Side-chain replacements in a minibinder for a LicD family protein

The target is a LicD family-domain-containing protein from Pleosporales, possibly a single domain of it: MGESSKYYNAEEYISGKKNQGKNVRNPPGANFLAAANHIRKFFDGKNFNWAAFGGLAIHCLGSRREIADIHIVYDDRDFHRIQTKLEADSRMRLPQGMNALFPSKLLLSTGPKYKDAGCTENMDIEVNIVPPGMLLQTLSAG

The starting design is a helical minibinder of 70 residues: NLIMMATAYNMYELIQIMKSGDPEEVEEARRDARLVARYLRENPGAVAEFLRRYPHLEGLFSEFWRLANQ

Predicted starting complex, target first:
């Protein structure tokens, strides 16, 4: 059975990634920046309340360290509107069963196919969208 | 208000690394922590408002300052 090109099986993706294991490399900086710019345009352009955290947030403060993926927190009251807009975004693949209770790992396409500046190869960048309750739960437990 | 929540989460993760990471990870985390600390110093109103809303997180900020200044 063919999978929907918009939705992917997260368990199969995670398993396939573990099989690649030690050979997985950080994405090229140009692809990461293209993804980060697209995320900013998506959320700001559609007036969603959001913030980056993790490596992207520290990168914006001036860190030079390499970054593999993007983490953002969003207003979970907007979940259904965000999901609808993500479904319409040609760069995005979404995990099957995504919901507002748990983080969702999006796959964001970047590269020369999209004429992304400085990119020499097409690849997906992982974007984790996280509801604020998950962050507060972690902060309060610790 | 999500910006301060995101910042607090980054502080939490940096604390974990600075406490138990290998030396190279700790050094990198300390550099990142100094960038975050500068942001906090430049935005004291946002910090105060966040802690007014979530007073139970005051300990997180105190521990972060202690580790970031080592």
């Amino acid at each position: 059975m063919g999978e929907s090109s918009k939705y992917y099986n997260a368990e199969e993706y995670i398993s396939g990634k573990k099989n690649q294991g030690k050979n997985v490399r950080n994405p090229p900086g140009a692809n990461f920046l293209a993804a980060a710019n697209h995320i900013r345009k998506f959320f700001d352009g559609k007036n969603f309340n959001w913030a980056a955290f993790g490596g992207l947030a520290i990168h914006c403060l001036g860190s030079r360290r390499e970054i593999a993926d993007i983490h953002i927190v969003y207003d979970d009251r907007d979940f259904h509107r965000i999901q609808t807009k993500l479904e319409a975004d040609s760069r995005m693949r979404l995990p099957q069963g995504m919901n507002a209770l748990f983080p969702s790992k999006l796959l964001l396409s970047t590269g020369p196919k999209y004429k992304d500046a400085g990119c020499t190869e097409n690849m997906d960048i992982e974007v984790n969208i996280v509801p604020p309750g998950m962050l507060l739960q972690t902060l309060s437990a610790g | 208000n999500l910006i301060m929540m995101a910042t607090a989460y980054n502080m939490y993760e940096l604390i974990q690394i600075m406490k138990s990471g290998d030396p190279e990870e700790v050094e990198e985390a300390r550099r990142d922590a100094r960038l975050v600390a500068r942001y906090l110093r430049e935005n004291p109103g946002a910090v105060a408002e966040f802690l007014r809303r979530y007073p139970h997180l005051e300990g997180l900020f105190s521990e972060f300052w202690r580790l970031a200044n080592q």

The binder's first helix lies against a largely nonpolar target surface that includes Phe53, Ile58 and the helical stretch from Pro132 to Leu139. Its second helix meets target residues Leu61 to Arg65, and binder residues 54 to 57 lie near target Leu136 to Ser140. All structures here are computed, and each effect on binding is a judgment drawn from a predicted interface, not a measurement. Every mutant is compared with its parent, the best design up to that point.

Replacing binder histidine 56 with glutamine is computed to be unfavorable. His56 packs against target Ser140 and hydrogen bonds to it, whereas Gln56 only grazes Ser140 and Leu136. The flexible amide probably holds this position less well than the ring, and a new contact between binder Tyr9 and target Leu139 does not compensate. The parent stays.

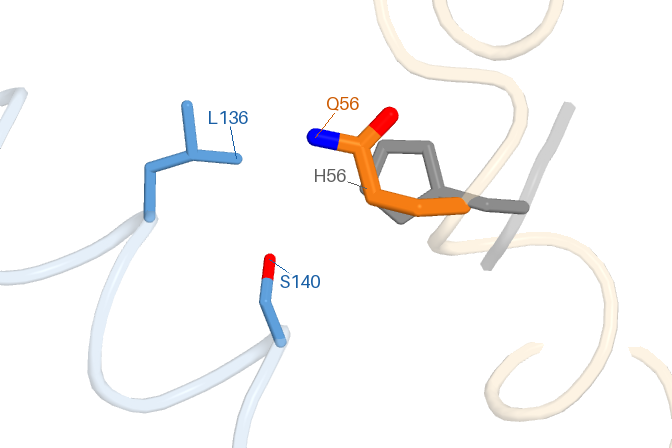
Histidine 56 to glutamine near target Leu136 and Ser140, with the old side chain in gray, the new one in orange and target residues in blue. In every panel, a dashed line is a polar contact in that particular model; the text goes by what most predictions agree on, which may be fewer bonds.

Changing aspartate 32 to arginine is expected to hurt badly, and the mutant cannot be placed on the target with confidence. Asp32 touches target Ile58, hydrogen bonds to Ser63 and forms a salt bridge with Arg65. A long, positive side chain here would plausibly crowd the site and repel Arg65. Aspartate is retained.

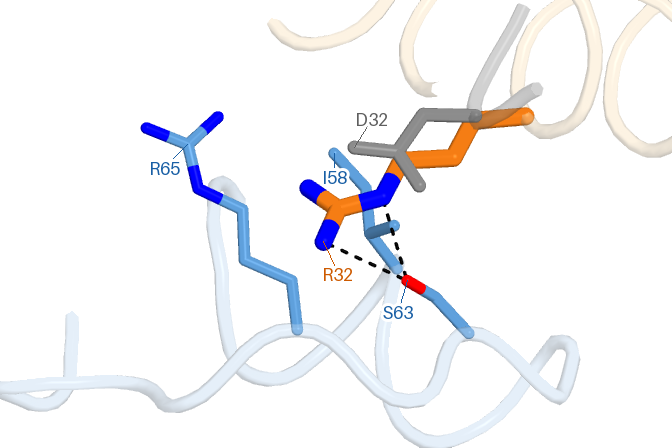
Aspartate 32 to arginine, with target Ile58, Ser63 and Arg65.

A double mutant, tyrosine 9 to arginine and tyrosine 12 to glutamate, underperforms in silico. Arg9 still reaches target Phe53 and Leu135, and Glu12 still reaches Leu139, but both lose the tyrosines' contact with Thr138. Binder Met5 also leaves target Leu135, and binder His56 loses its hydrogen bond. Charged groups seem poor substitutes for rings on this nonpolar surface, although the cost cannot be divided between them. Both tyrosines remain.

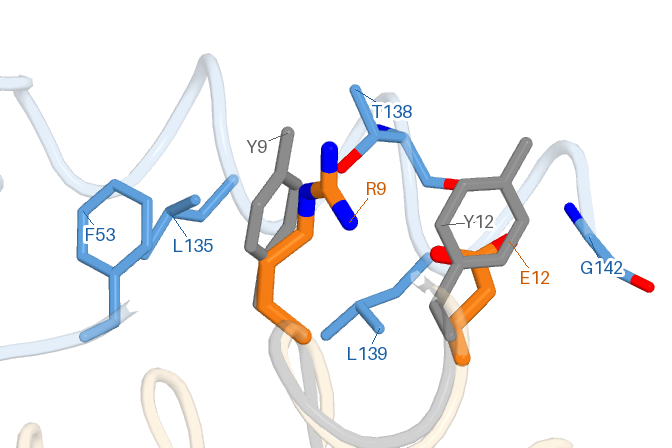
Tyrosine 9 to arginine and tyrosine 12 to glutamate, with target Phe53, Leu135, Thr138 and Leu139.

With asparagine 10 changed to threonine, the design outperforms its parent in silico. Thr10 preserves the hydrogen bond to the backbone of target Gly54 and the packing on Ile58, while giving up contact with Phe53. Binder Tyr9 gains target Leu139. Threonine may supply the same polar link from a more compact, less mobile side chain. This mutant becomes the parent.

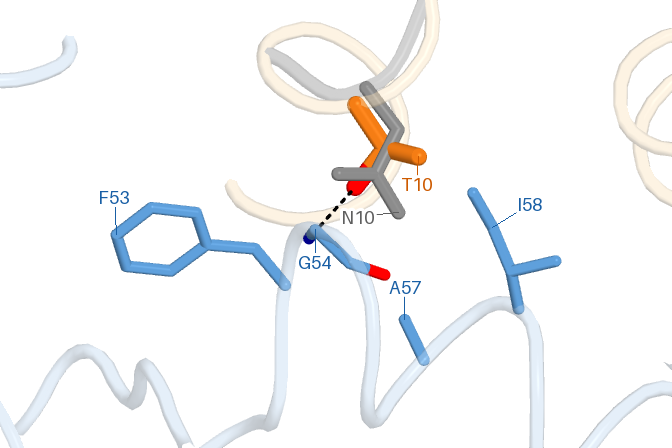
Asparagine 10 to threonine, with target Phe53, Gly54, Ala57 and Ile58.

Taking threonine 10 on to valine is computed to be unfavorable. Val10 packs on target Phe53 and Ile58 but cannot hydrogen bond to Gly54, and binder Leu14 loses touch with Ile58. Valine has nearly the shape of threonine, with a methyl in place of the hydroxyl, so the comparison suggests that the hydrogen bond matters. Thr10 is kept.

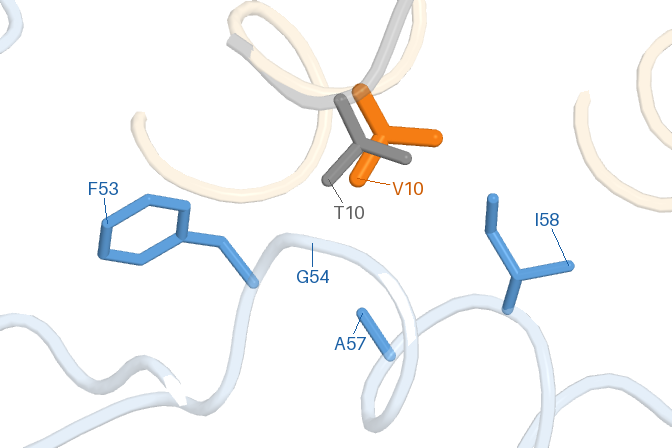
Threonine 10 to valine, with target Phe53, Gly54, Ala57 and Ile58.

The pairing of alanine 8 to isoleucine with leucine 35 to valine underperforms severely in silico and yields no reliable bound arrangement. In the parent, Ala8 rests on target Leu139, and Leu35 covers Leu61, Gly62 and Ser63. Isoleucine might be too bulky or valine too short, and both branch close to the backbone, which helices tend to disfavor. Either could be responsible, and neither is kept.

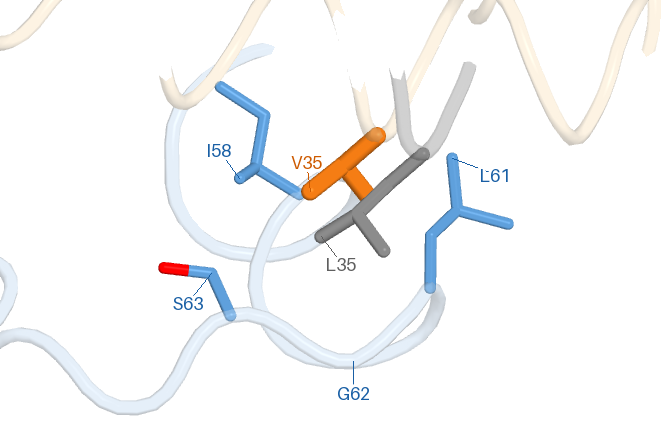
Leucine 35 to valine, with target Ile58, Leu61, Gly62 and Ser63.

Replacing isoleucine 15 with valine and leucine 35 with phenylalanine is expected to help. Residue 15 has no persistent target contact in either form. Phe35 covers the same target residues as leucine, Leu61 to Ser63, and a flat ring may fit well over the backbone exposed at Gly62. The gain comes despite lost contacts from binder Leu2, Tyr9 and Leu14 to target Pro132, Leu139 and Ile58, respectively. It cannot be assigned to one replacement, and both pass into the new parent.

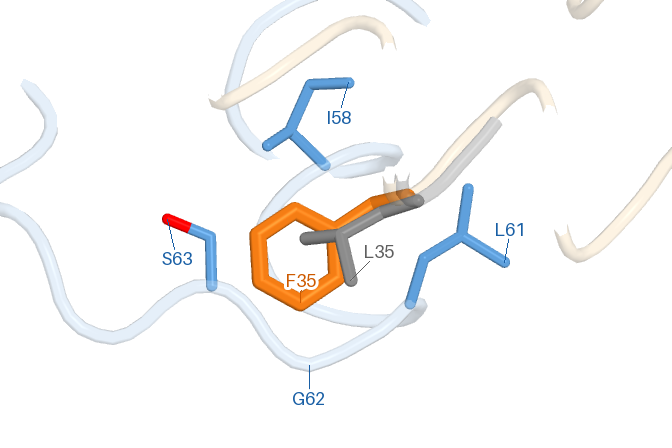
Leucine 35 to phenylalanine, with target Ile58, Leu61, Gly62 and Ser63.

Methionine 5 to leucine is computed to be favorable. Both side chains pack on target Pro132, Leu135 and Leu136, and binder Ala8 loses its contact with Leu139, so the contacts alone do not explain the gain. Leucine has fewer rotatable bonds and may give up less freedom on settling into this hydrophobic patch. Leu5 is carried forward.

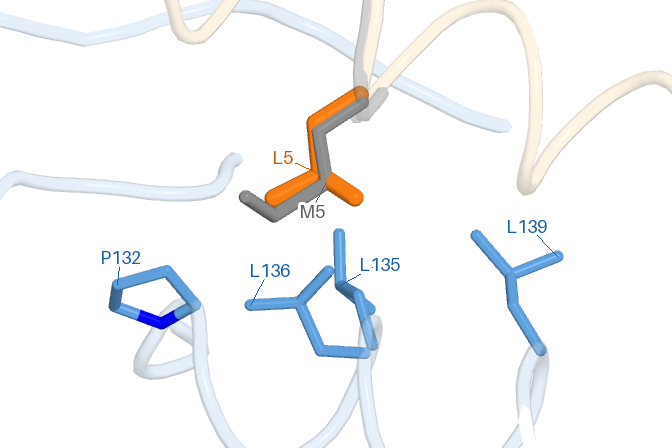
Methionine 5 to leucine, with target Pro132, Leu135, Leu136 and Leu139.

A mutant changing aspartate 32 to proline falls far below the parent in silico. The parent's Asp32 packs on target Ile58 and pairs with Arg65, while Pro32 holds no lasting contact. Binder Ala6 also loses target Phe53, and binder Thr10 loses Gly54 and Ile58, although binder Leu2 and His56 regain Pro132 and Ser140. Besides removing the charge, proline probably distorts the second helix and shifts the binder. Asp32 stays.

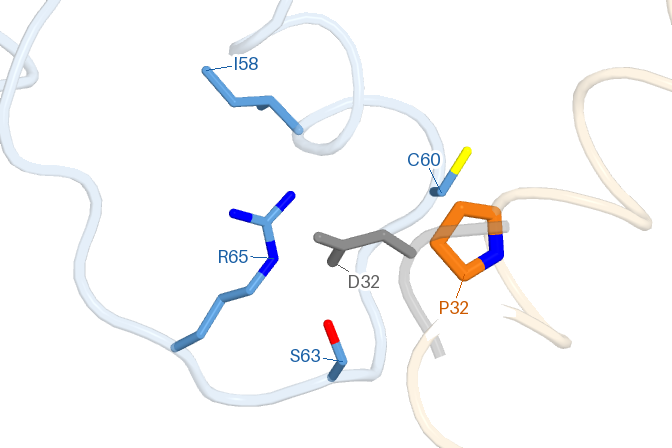
Aspartate 32 to proline, with target Ile58, Cys60, Ser63 and Arg65.

Together, tyrosine 12 to valine and leucine 60 to glutamine are computed to be strongly unfavorable. Val12 keeps target Leu139 but loses Thr138. Leu60 only brushes Leu139, whereas Gln60 hydrogen bonds to the backbone of target Gly142. That bond evidently fails to offset the cost, which may come from the missing ring or from poorer packing within the binder. The pair is discarded.

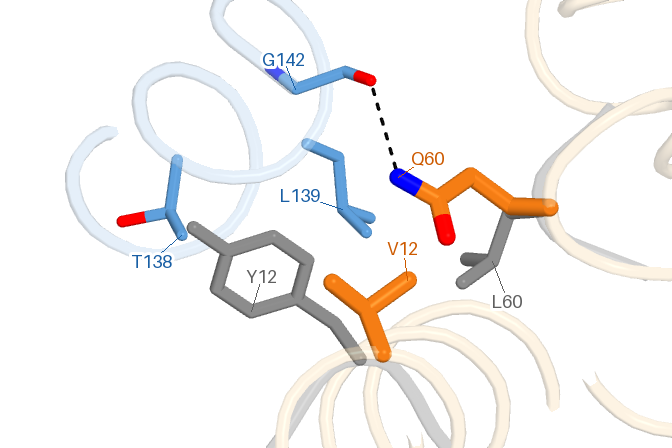
Tyrosine 12 to valine and leucine 60 to glutamine, with target Thr138, Leu139 and Gly142.

Phenylalanine 35 to tyrosine is essentially neutral in silico. The ring still lies on target Leu61, Gly62 and Ser63, and the added hydroxyl appears to be accommodated without contributing anything. The parent keeps Phe35.

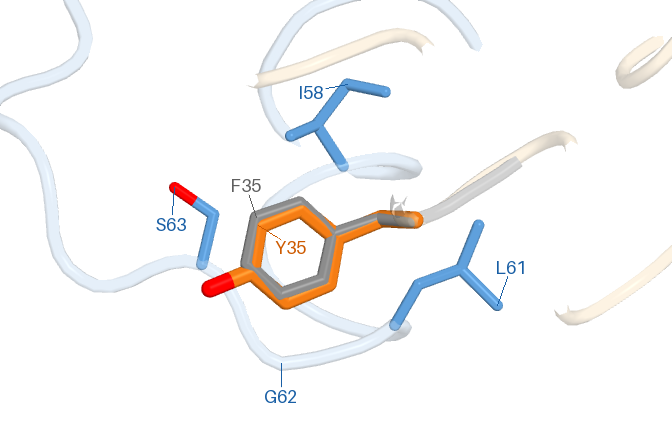
Phenylalanine 35 to tyrosine, with target Ile58, Leu61, Gly62 and Ser63.

Changing phenylalanine 35 to methionine is expected to hurt greatly. Met35 touches the same target residues, and binder His56 even recovers its hydrogen bond to target Ser140, so the contacts do not account for the drop. Taken with the tyrosine result, it suggests that a broad, rigid ring covers this loop better than a thin, flexible chain. The replacement is dropped.

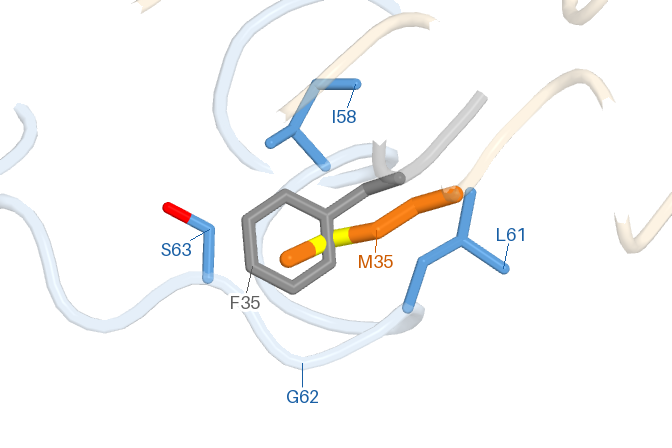
Phenylalanine 35 to methionine, with target Ile58, Leu61, Gly62 and Ser63.

The mutant combining leucine 5 to phenylalanine and glutamate 28 to tyrosine underperforms by a wide margin in silico. Phe5 adds target Leu139 to the patch that leucine covers, but binder Tyr54 loses target Leu136, perhaps displaced by the larger ring. Tyr28 gives up the glutamate's packing and salt bridge with target Arg65 and finds no stable partner. This mutant cannot separate the two effects, and the parent stands.

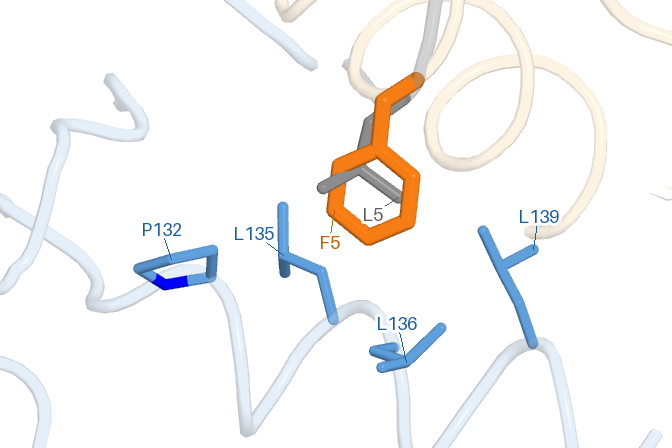
Leucine 5 to phenylalanine, with target Pro132, Leu135, Leu136 and Leu139.

On its own, glutamate 28 to glutamine leaves predicted binding about the same. Gln28 still packs on target Arg65 but forms no salt bridge. That bridge therefore seems dispensable, possibly because binder Asp32 also pairs with Arg65, and its loss alone is unlikely to explain the preceding result. Glu28 remains.

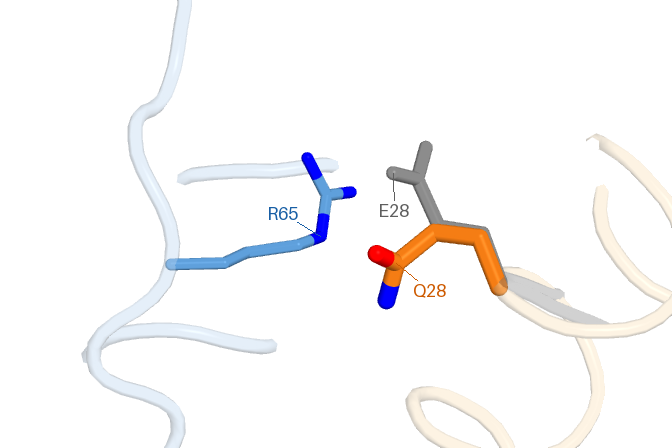
Glutamate 28 to glutamine, with target Arg65.

Combining glutamate 28 to glutamine with tyrosine 39 to phenylalanine is computed to make little difference. Gln28 again rests on target Arg65 without a salt bridge, and binder Asp32 now packs on that arginine too. Phe39 contacts target Leu61 as tyrosine does, which suggests that the hydroxyl is unnecessary. Neither replacement is adopted.

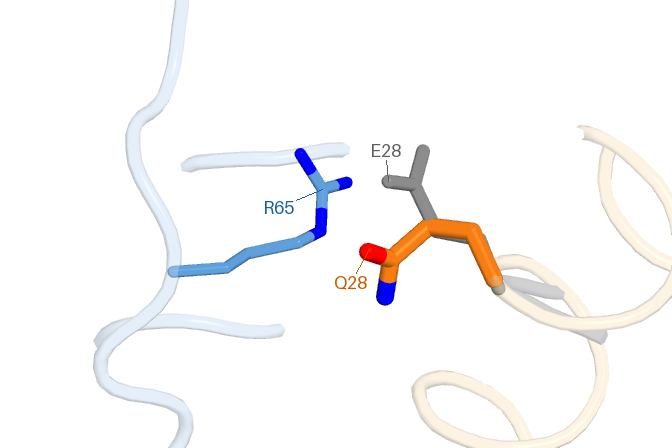
Glutamate 28 to glutamine, as modelled in the double mutant, with target Arg65.

Tyrosine 9 to aspartate is computed to be highly unfavorable. Asp9 stays against target Phe53 and Leu135 but no longer reaches Thr138. A short carboxylate covers much less surface than a ring, and stripping water from a charge between nonpolar residues is likely to be costly. This agrees with the earlier mutant carrying Arg9, and Tyr9 is retained.

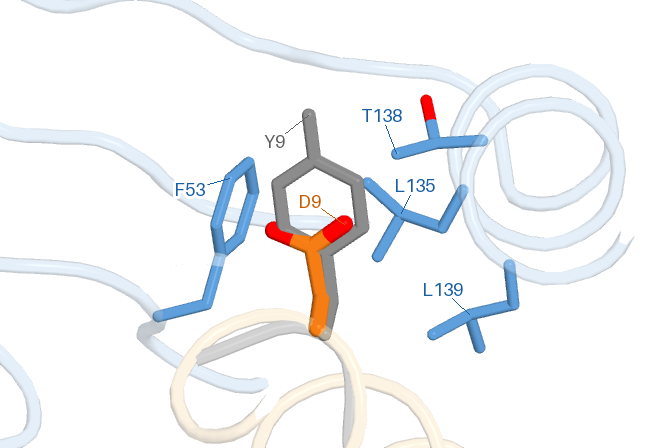
Tyrosine 9 to aspartate, with target Phe53, Leu135, Thr138 and Leu139.

Replacing both arginine 38 and tyrosine 39 with methionine is expected to hurt considerably. Arg38 has only a glancing contact with target Leu61, and Met38 has no consistent one. Met39 still packs on Leu61. These small differences leave the size of the loss unexplained, though a ring at 39 may cover the leucine better, or Arg38 may support the binder's fold. The parent is unchanged.

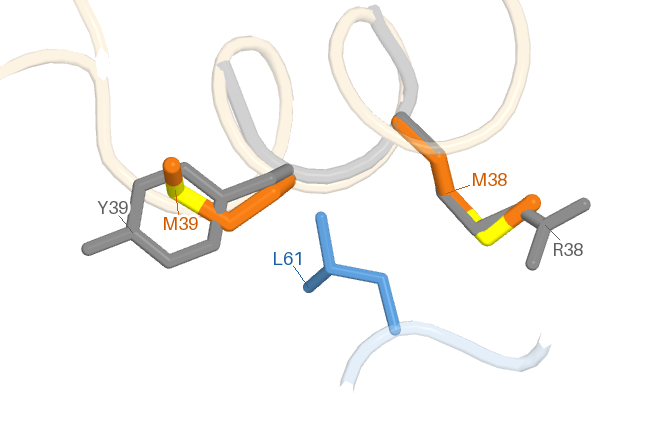
Arginine 38 to methionine and tyrosine 39 to methionine, with target Leu61.

The best design overall carries methionine 5 to leucine, asparagine 10 to threonine, isoleucine 15 to valine and leucine 35 to phenylalanine. It far outperforms the starting design in silico, and its interface is predicted with confidence. Its sequence is: NLIMLATAYTMYELVQIMKSGDPEEVEEARRDARFVARYLRENPGAVAEFLRRYPHLEGLFSEFWRLANQ

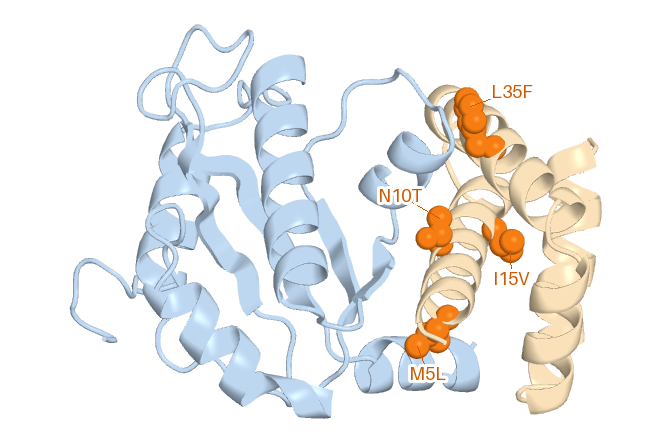
The whole final complex, with the target in pale blue, the binder in pale orange and the side chains that differ from the start as orange spheres.

Against this target, the predictions favor a mostly hydrophobic first helix with a well-placed polar group. That means leucine at binder position 5 for target Pro132, Leu135 and Leu136, tyrosine at 9 for Phe53, Leu135 and Thr138, and threonine at 10 to hydrogen bond to the Gly54 backbone. Tyrosine at 12, over target Thr138 and Leu139, appears worth keeping, though it is only replaced alongside other changes. Binder Leu2, Ala6, Leu14, Tyr54 and Leu57 complete the modelled packing but are not varied. Histidine is preferred to glutamine at 56, although its contact with target Ser140 does not persist in the final model.

On the second helix, the predictions favor aspartate at 32 facing target Arg65, and phenylalanine or tyrosine at 35 over target Leu61 to Ser63. Either ring also appears to serve at 39, and position 28 accepts glutamate or glutamine. The computed results argue against arginine or proline at 32, a charge at 9, loss of the hydrogen-bonding group at 10, and methionine in place of the ring at 35.